The surface that the binder covered on its target, a bacterial DUF2141 domain-containing protein, was a patch of strands bordered by loops and a short hydrophobic helix. The binder, a 71-residue minibinder of four helices, laid its fourth helix across this patch, with the other helices reaching its edges. All structures and changes in binding described here came from computation, not from experiment.

Target sequence: MVKPGNTNCAKAIGWALNGLALAGLLMAAPLQAQYKQKITNDMSRCRGDGPAVSVRVTGIKSGTGIVRAQIYRATKQDWLESGRWLYRIEQPAKAGTMTFCLPVPGPGNYAVAIRHDVNGNDKTDLTQDGGGASNNPAYTLFNLGKPSYTKTSFPVGKEVKSITINLHYM

Starting binder sequence: GKSPAELIKEFENEKDPEKQIEILVKILKKYRGLTDEQADELRAALRKKKIGPKRLGKILMEIGFILSFSK

Structure prediction before any mutation:
Amino acid sequence: MVKPGNTNCAKAIGWALNGLALAGLLMAAPLQAQYKQKITNDMSRCRGDGPAVSVRVTGIKSGTGIVRAQIYRATKQDWLESGRWLYRIEQPAKAGTMTFCLPVPGPGNYAVAIRHDVNGNDKTDLTQDGGGASNNPAYTLFNLGKPSYTKTSFPVGKEVKSITINLHYM
Amino acid sequence: GKSPAELIKEFENEKDPEKQIEILVKILKKYRGLTDEQADELRAALRKKKIGPKRLGKILMEIGFILSFSK
């Protein structure tokens, strides 16, 4: 009994390749992309329709190191929690004023935190580093310097939202 | 251990600058993830300047904020 055109092994090889490609695509897609997205500072996102946040950062004391901007959903679960930032932009520091364009996944309430890492070593250097948050909240000993998301929250609609954050240093 | 409110009260009531720096370090290590290396650097910086209690309170708040979003 002659098998048509060869062996079932050749057909099985074809199916294995298709199965691997489909499984890889399904596992890579939408569930992993929401947090910890490191992006470039593409200002064209803030010249278009949005939604996005244009952040003017003022009070930058020196042009050394890196300024980091992070955007969060304005919730208790996410605000200033490890690994819960949506997007991060890092730029070489420029004294005075810098502008960051942070995308958002859609209309909603967000909060932004800024850090000036003066040594540029991605370690927190407490003696030189600066910081700031959306809405420029007053800091208190009651919260050990960590303002509530309710103080830092701002709404973003379908358009580009503009905010200003003033840095403060030790 | 002491609660956050109890440690903050202890910090506010301490008049000895050296003891107040140690309470500040204790609060930041326990509640803001200050490392031992960072604590040594911070002690050295704060002792060099002879900073009074009011300014140390402001410094605690500023450092607490910076540590909150480092990760």

Each round edited the parent, meaning the best design up to that point. Residues of the target are identified as such, and all others belong to the binder.

Round 1 changed isoleucine 66 to tyrosine and leucine 67 to tryptophan, and predicted binding was much weaker. In the parent, Ile66 rested against target Asp129 and Gly130, and Leu67 against target Thr124 and Leu126. The variant could not be placed reliably on the target. The aromatic rings were probably too bulky for this loop, although neither edit was tested alone.

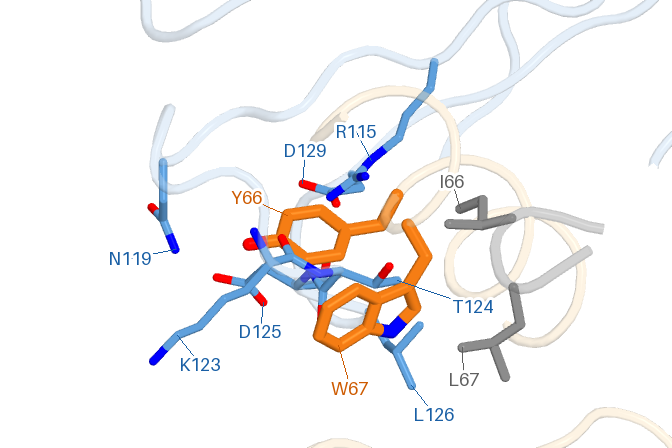
Isoleucine 66 to tyrosine and leucine 67 to tryptophan, overlaid on the parent's pose near target Thr124, Leu126 and Asp129, with old side chains gray, new ones orange and target residues blue. Only one of the repeated predictions is pictured each time, with dashes for its possible hydrogen bonds; a bond that most other predictions lack is treated as absent in the text.

In round 2, isoleucine 8 to tryptophan and alanine 45 to serine decreased predicted affinity. Ile8, in the first helix, had touched target Leu141 and Leu144, whereas Trp8 reached only the former. Glu12 and Leu60 also lost contact with target Leu141. Ser45 still met target Thr127, so the contacts suggested, without proving, that the large indole had unsettled the hydrophobic cluster.

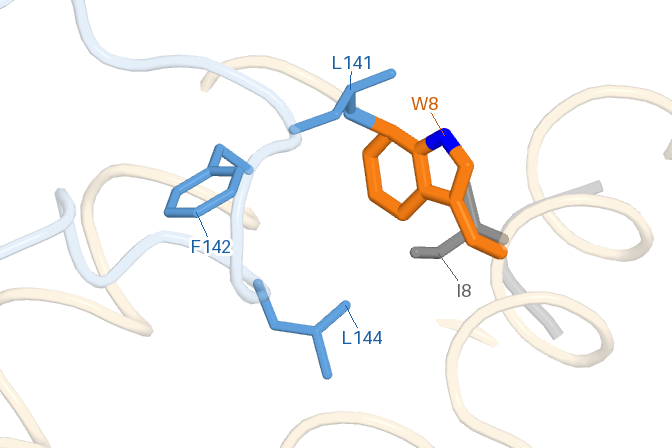
Isoleucine 8 to tryptophan, beside target Leu141, Phe142 and Leu144.

Glycine 64 to tyrosine, in round 3, was predicted to destabilize the complex. Gly64, in the fourth helix, only grazed target Leu144. Tyr64 reached target Leu80 and Lys146 and hydrogen-bonded to the lysine, while Leu34 parted from target Leu126. The added contacts may have cost the helix a close approach that glycine allowed.

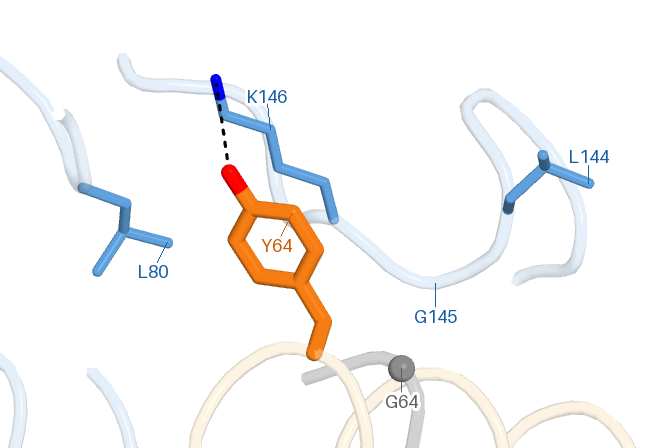
Glycine 64 to tyrosine, among target Leu80, Leu144, Gly145 and Lys146.

Round 4 changed serine 68 to aspartate, and predicted binding was weaker. Both side chains lay against target Leu80 and Lys146. Elsewhere, Ile27 lost target Leu144, Leu34 lost target Leu126, and the Arg32 hydrogen bond moved from the backbone of target Asn143 to that of target Leu144. Any attraction to the lysine apparently failed to repay the cost of placing a carboxylate beside a leucine.

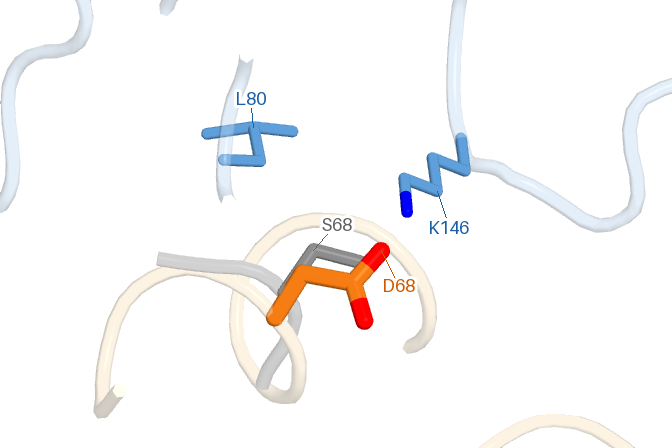
Serine 68 to aspartate, next to target Leu80 and Lys146.

Leucine 34 to isoleucine left predicted affinity essentially unchanged in round 5, and the parent was retained. Either isomer, in the loop after the second helix, touched target Leu126. The swap preserved size and hydrophobicity, which was presumably all this contact required.

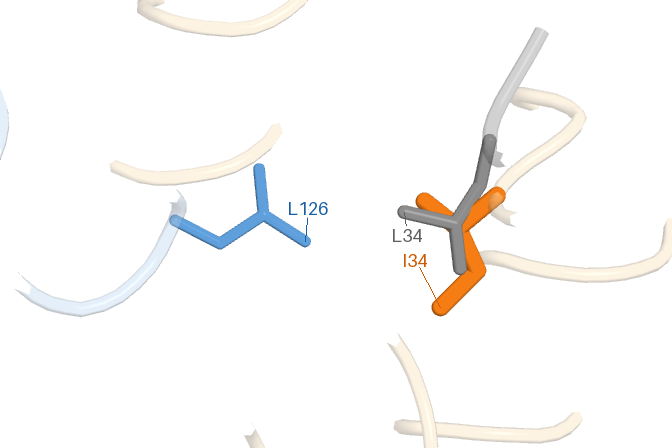
Leucine 34 to isoleucine, alongside target Leu126.

Round 6 combined arginine 32 to isoleucine with isoleucine 66 to tyrosine, and predicted affinity decreased sharply. Arg32, in the second helix, had hydrogen-bonded to the backbone of target Asn143 and leaned on target Leu144. No dependable binding geometry emerged. Isoleucine cannot make that side-chain bond, and Tyr66 may again have crowded the loop around target Asp129, so either edit could have been responsible.

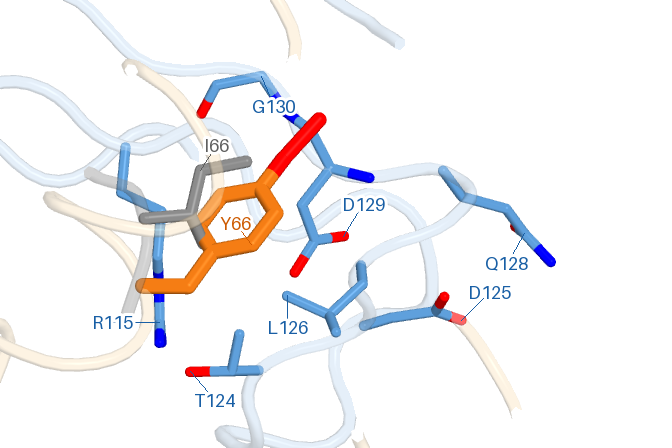
Isoleucine 66 to tyrosine, near target Arg115, Thr124, Asp129 and Gly130.

In round 7, valine 25 to isoleucine and methionine 61 to isoleucine made predicted binding stronger, and both entered the parent. Position 25 had no persistent target contact in either form. Ile61 kept methionine's partners, target Tyr139, Thr140 and Leu141. Arg32 added a hydrogen bond to the backbone of target Leu144, Glu62 settled against target Met170 and Phe65 reached target Gly145, while some contacts with target Thr124, Leu126 and Thr127 lapsed. The stiffer, branched Ile61 may have reseated the helix, but an internal contribution from Ile25 could not be excluded.

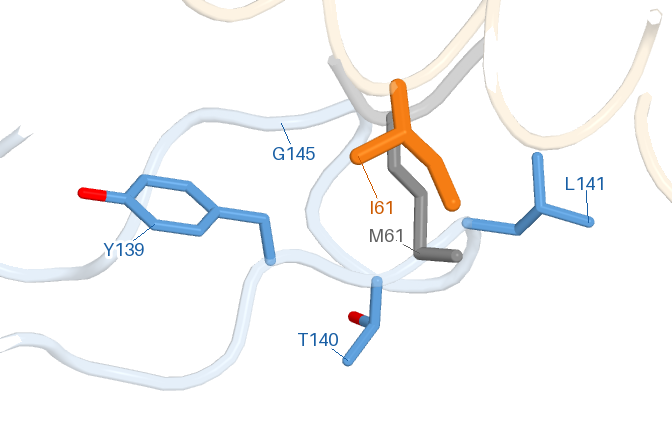
Methionine 61 to isoleucine, with target Tyr139, Thr140, Leu141 and Gly145.

Arginine 32 to threonine and glycine 64 to histidine, in round 8, were predicted to destabilize the complex greatly. Arg32 had bonded to the backbone of target Asn143 and Leu144 and lain along target Lys146, while Gly64 skimmed target Leu144 and Gly145. The variant's placement was uncertain. Threonine was probably too short to reach this stretch, and histidine may have crowded it.

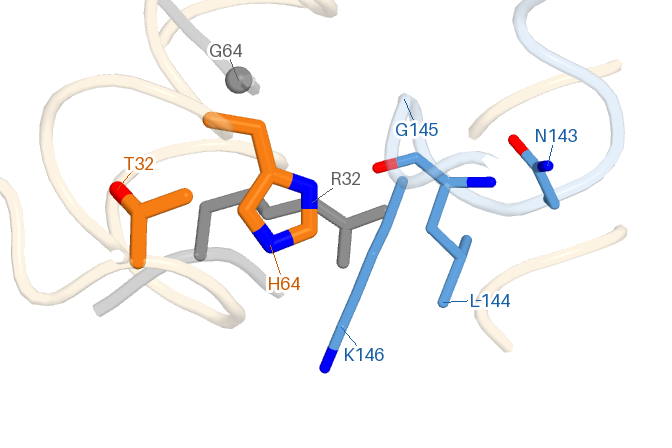
Glycine 64 to histidine and arginine 32 to threonine, along target Asn143 through Lys146.

Round 9 changed arginine 32 to aspartate alone, and predicted binding was far weaker. Again no trustworthy pose was found. Backbone carbonyls, the likely partners at target Asn143 and Leu144, need a hydrogen-bond donor, which a short carboxylate cannot supply. This isolated edit suggested that arginine's reach and donor groups mattered.

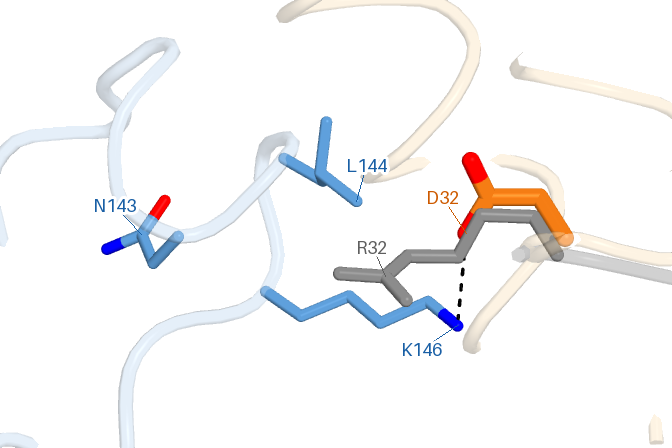
Arginine 32 to aspartate, near target Asn143, Leu144 and Lys146.

With glutamate 12 to phenylalanine and glutamate 62 to isoleucine in round 10, predicted affinity decreased. Phe12 touched target Leu141, as glutamate had. Ile62 kept target Tyr169 and Met170 but no longer reached target His168. Greater hydrophobicity thus brought no new partners, though the cost could not be assigned to either edit.

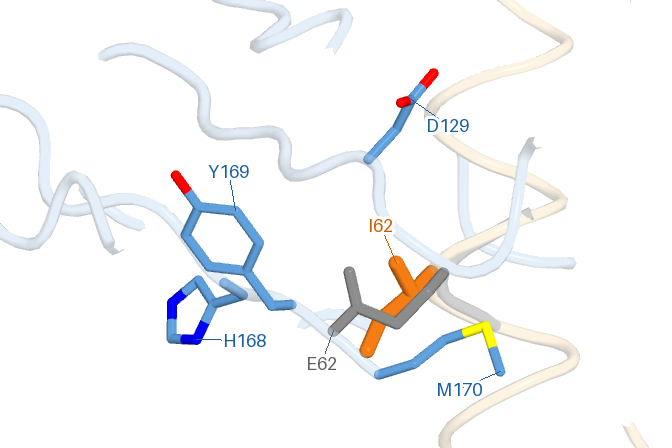
Glutamate 62 to isoleucine, beside target His168, Tyr169 and Met170.

Round 11 changed isoleucine 61 to methionine and phenylalanine 65 to tyrosine, and predicted binding weakened. Met61 kept the same neighbors. Tyr65 stayed over target Gly131, Gly132 and Tyr139 and hydrogen-bonded to the backbone of target Ala133, but left target Leu80 and Gly145. Ile8 and Glu12 both lost target Leu141. Accommodating the hydroxyl may have shifted the binder, although undoing part of round 7 could also have explained the result.

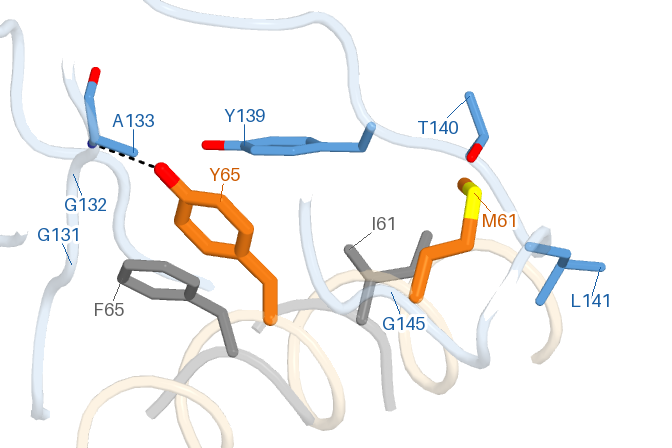
Phenylalanine 65 to tyrosine and isoleucine 61 to methionine, with target Gly131 through Ala133 and Tyr139 through Leu141.

Glutamate 62 to proline was predicted to destabilize the complex in round 12. Pro62 retained target Tyr169 and Met170 but lost target His168, and Phe65 drew away from target Leu80. Proline lacks the amide hydrogen that a helix uses, so it probably distorted the main binding helix.

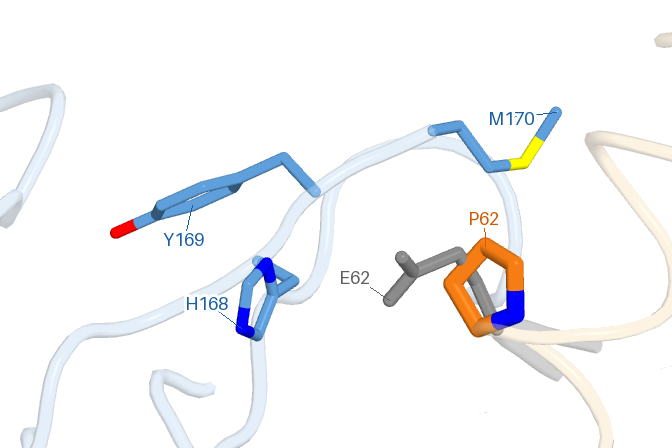
Glutamate 62 to proline, next to target His168, Tyr169 and Met170.

Round 13 changed serine 68 to alanine, and predicted affinity increased, making this variant the parent. Ala68 touched target Lys146, as serine had. Phe65 gained target His168, and Phe69 gained target Gly132 and Ala133, while a few other contacts, including that of Ile59 with target Met170, were lost. Alanine favors helices and has no hydroxyl to desolvate, and either property could have helped.

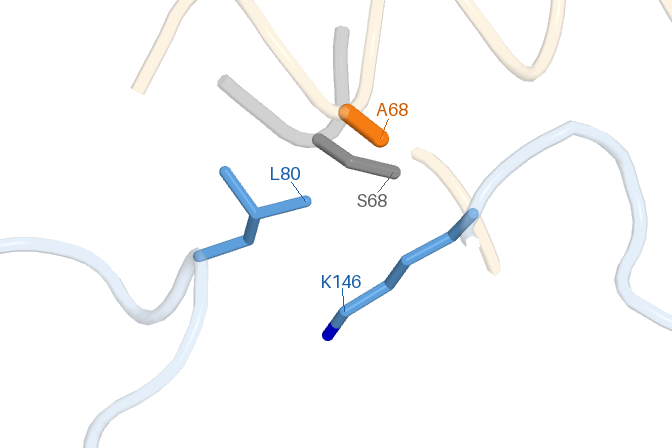
Serine 68 to alanine, beside target Leu80 and Lys146.

In round 14, glycine 52 to phenylalanine and alanine 68 to aspartate made predicted binding much weaker. Loop position 52 formed no lasting target contact before or after. Asp68 met target Leu80 and Lys146, and Arg32 lost its bond to target Asn143, echoing round 4. Phenylalanine may also have strained a loop suited to glycine, an effect that interface contacts would not reveal.

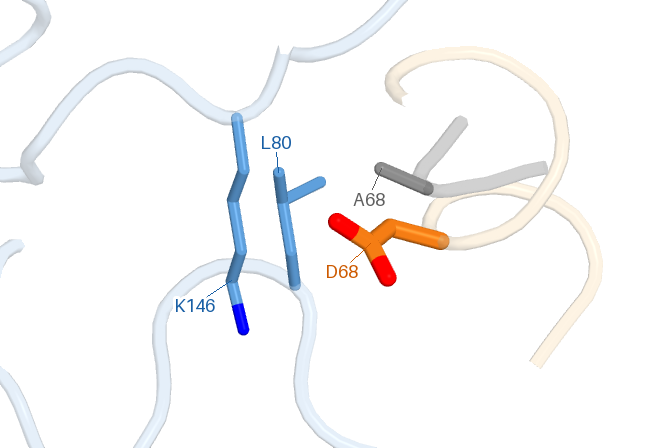
Alanine 68 to aspartate, with target Leu80 and Lys146.

Proline 4 to lysine and leucine 56 to methionine, in round 15, were predicted to stabilize the complex, and both were carried forward. Unlike proline, Lys4 reached from the first helix to target Leu144, plausibly through its long aliphatic stem. Position 56 remained without a stable target contact. Glu62 gained a hydrogen bond to target His168 and Ile59 regained target Met170, while Phe69 gave up target Gly132 and Ala133. The contributions of the two edits were not separated.

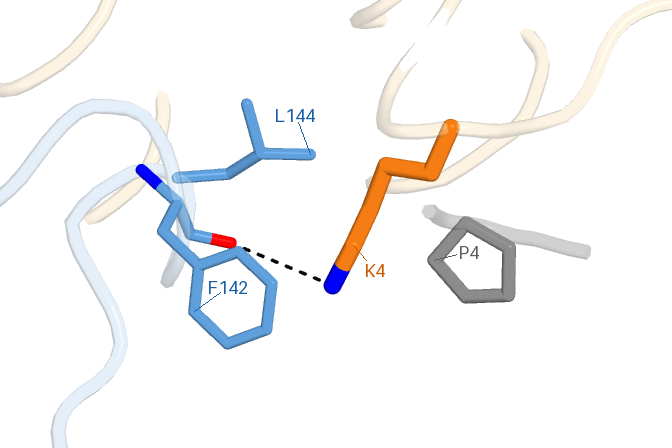
Proline 4 to lysine, near target Phe142 and Leu144.

Round 16 changed alanine 45 to lysine and glutamate 62 to alanine; predicted binding was about the same, and neither edit was kept. Lys45, in the third helix, made fuller contact with target Thr127. Ala62 retained target Met170 but lost target Tyr169 and the hydrogen bond to target His168. A gain may have offset a loss, or both effects may have been small.

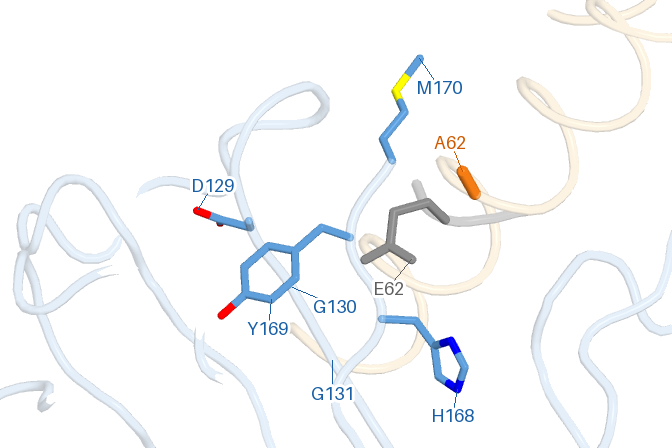
Glutamate 62 to alanine, among target Asp129, His168, Tyr169 and Met170.

With lysine 4 to tyrosine and alanine 68 to tryptophan in round 17, predicted affinity decreased steeply. Tyr4 hydrogen-bonded to the backbone of target Leu141 and Leu144, and Trp68 to that of target Leu80. However, Ile8 and Tyr31 both lost target Leu144. The large rings may have pried apart hydrophobic packing that was worth more than the new bonds.

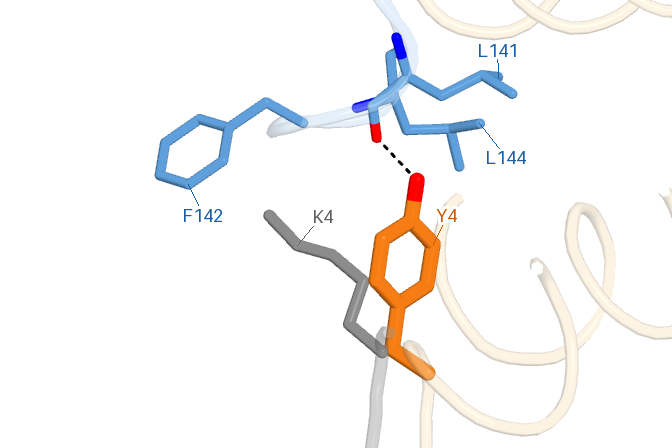
Lysine 4 to tyrosine, beside target Leu141, Phe142 and Leu144.

Isoleucine 63 to valine, in round 18, had no appreciable effect on predicted affinity, and the parent stood. Both side chains touched target Leu126 from the fourth helix, so the extra carbon of isoleucine appeared dispensable.

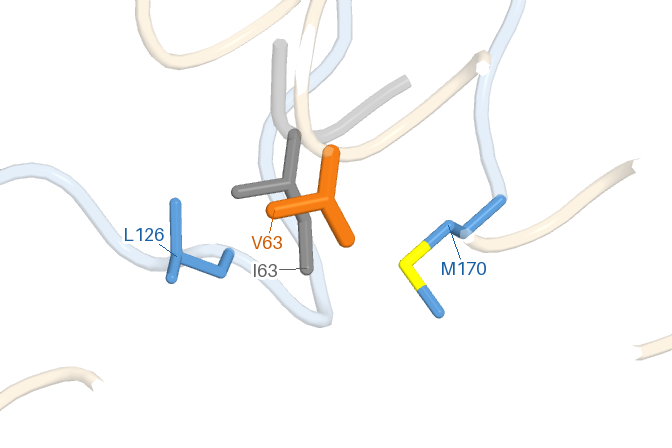
Isoleucine 63 to valine, with target Leu126 and Met170.

The best design was the one from round 15, carrying proline 4 to lysine, valine 25 to isoleucine, leucine 56 to methionine, methionine 61 to isoleucine and serine 68 to alanine. Its predicted binding was far stronger than that of the starting design, and its interface was modelled with confidence.

Final binder sequence: GKSKAELIKEFENEKDPEKQIEILIKILKKYRGLTDEQADELRAALRKKKIGPKRMGKILIEIGFILAFSK

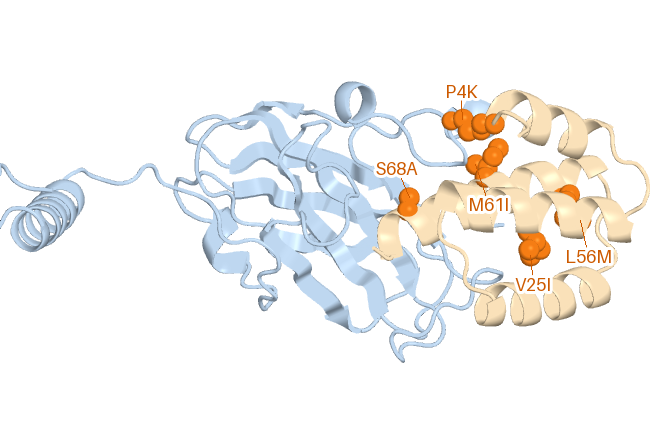
The whole final complex, with the target pale blue, the binder pale orange and side chains that differ from the start as orange spheres.

Overall, the predictions favored an unbroken, closely fitting fourth helix. Its aromatic Phe65 and Phe69 covered the target's strands, aliphatic Ile61 met target Tyr139 through Leu141, and Ile66 and Leu67 lined the loop around target Leu126. Small residues were preferred between them, glycine at 64 and alanine at 68. Around target Leu141 and Leu144, the favored arrangement was nonpolar packing from Ile8, Ile27, Tyr31, Leu60 and probably the stem of Lys4, with Arg32 donating hydrogen bonds to the adjacent target backbone. Positions 34 and 63 tolerated similar aliphatic residues.

The predictions disfavored replacing Arg32, and placing proline at 62, a ring at 64 or aspartate at 68. Large aromatics at 4, 8, 66, 67 and 68 also fared poorly, though only paired edits tested them. New hydrogen bonds did not improve predicted binding when they came with bulky rings and the loss of existing hydrophobic contacts.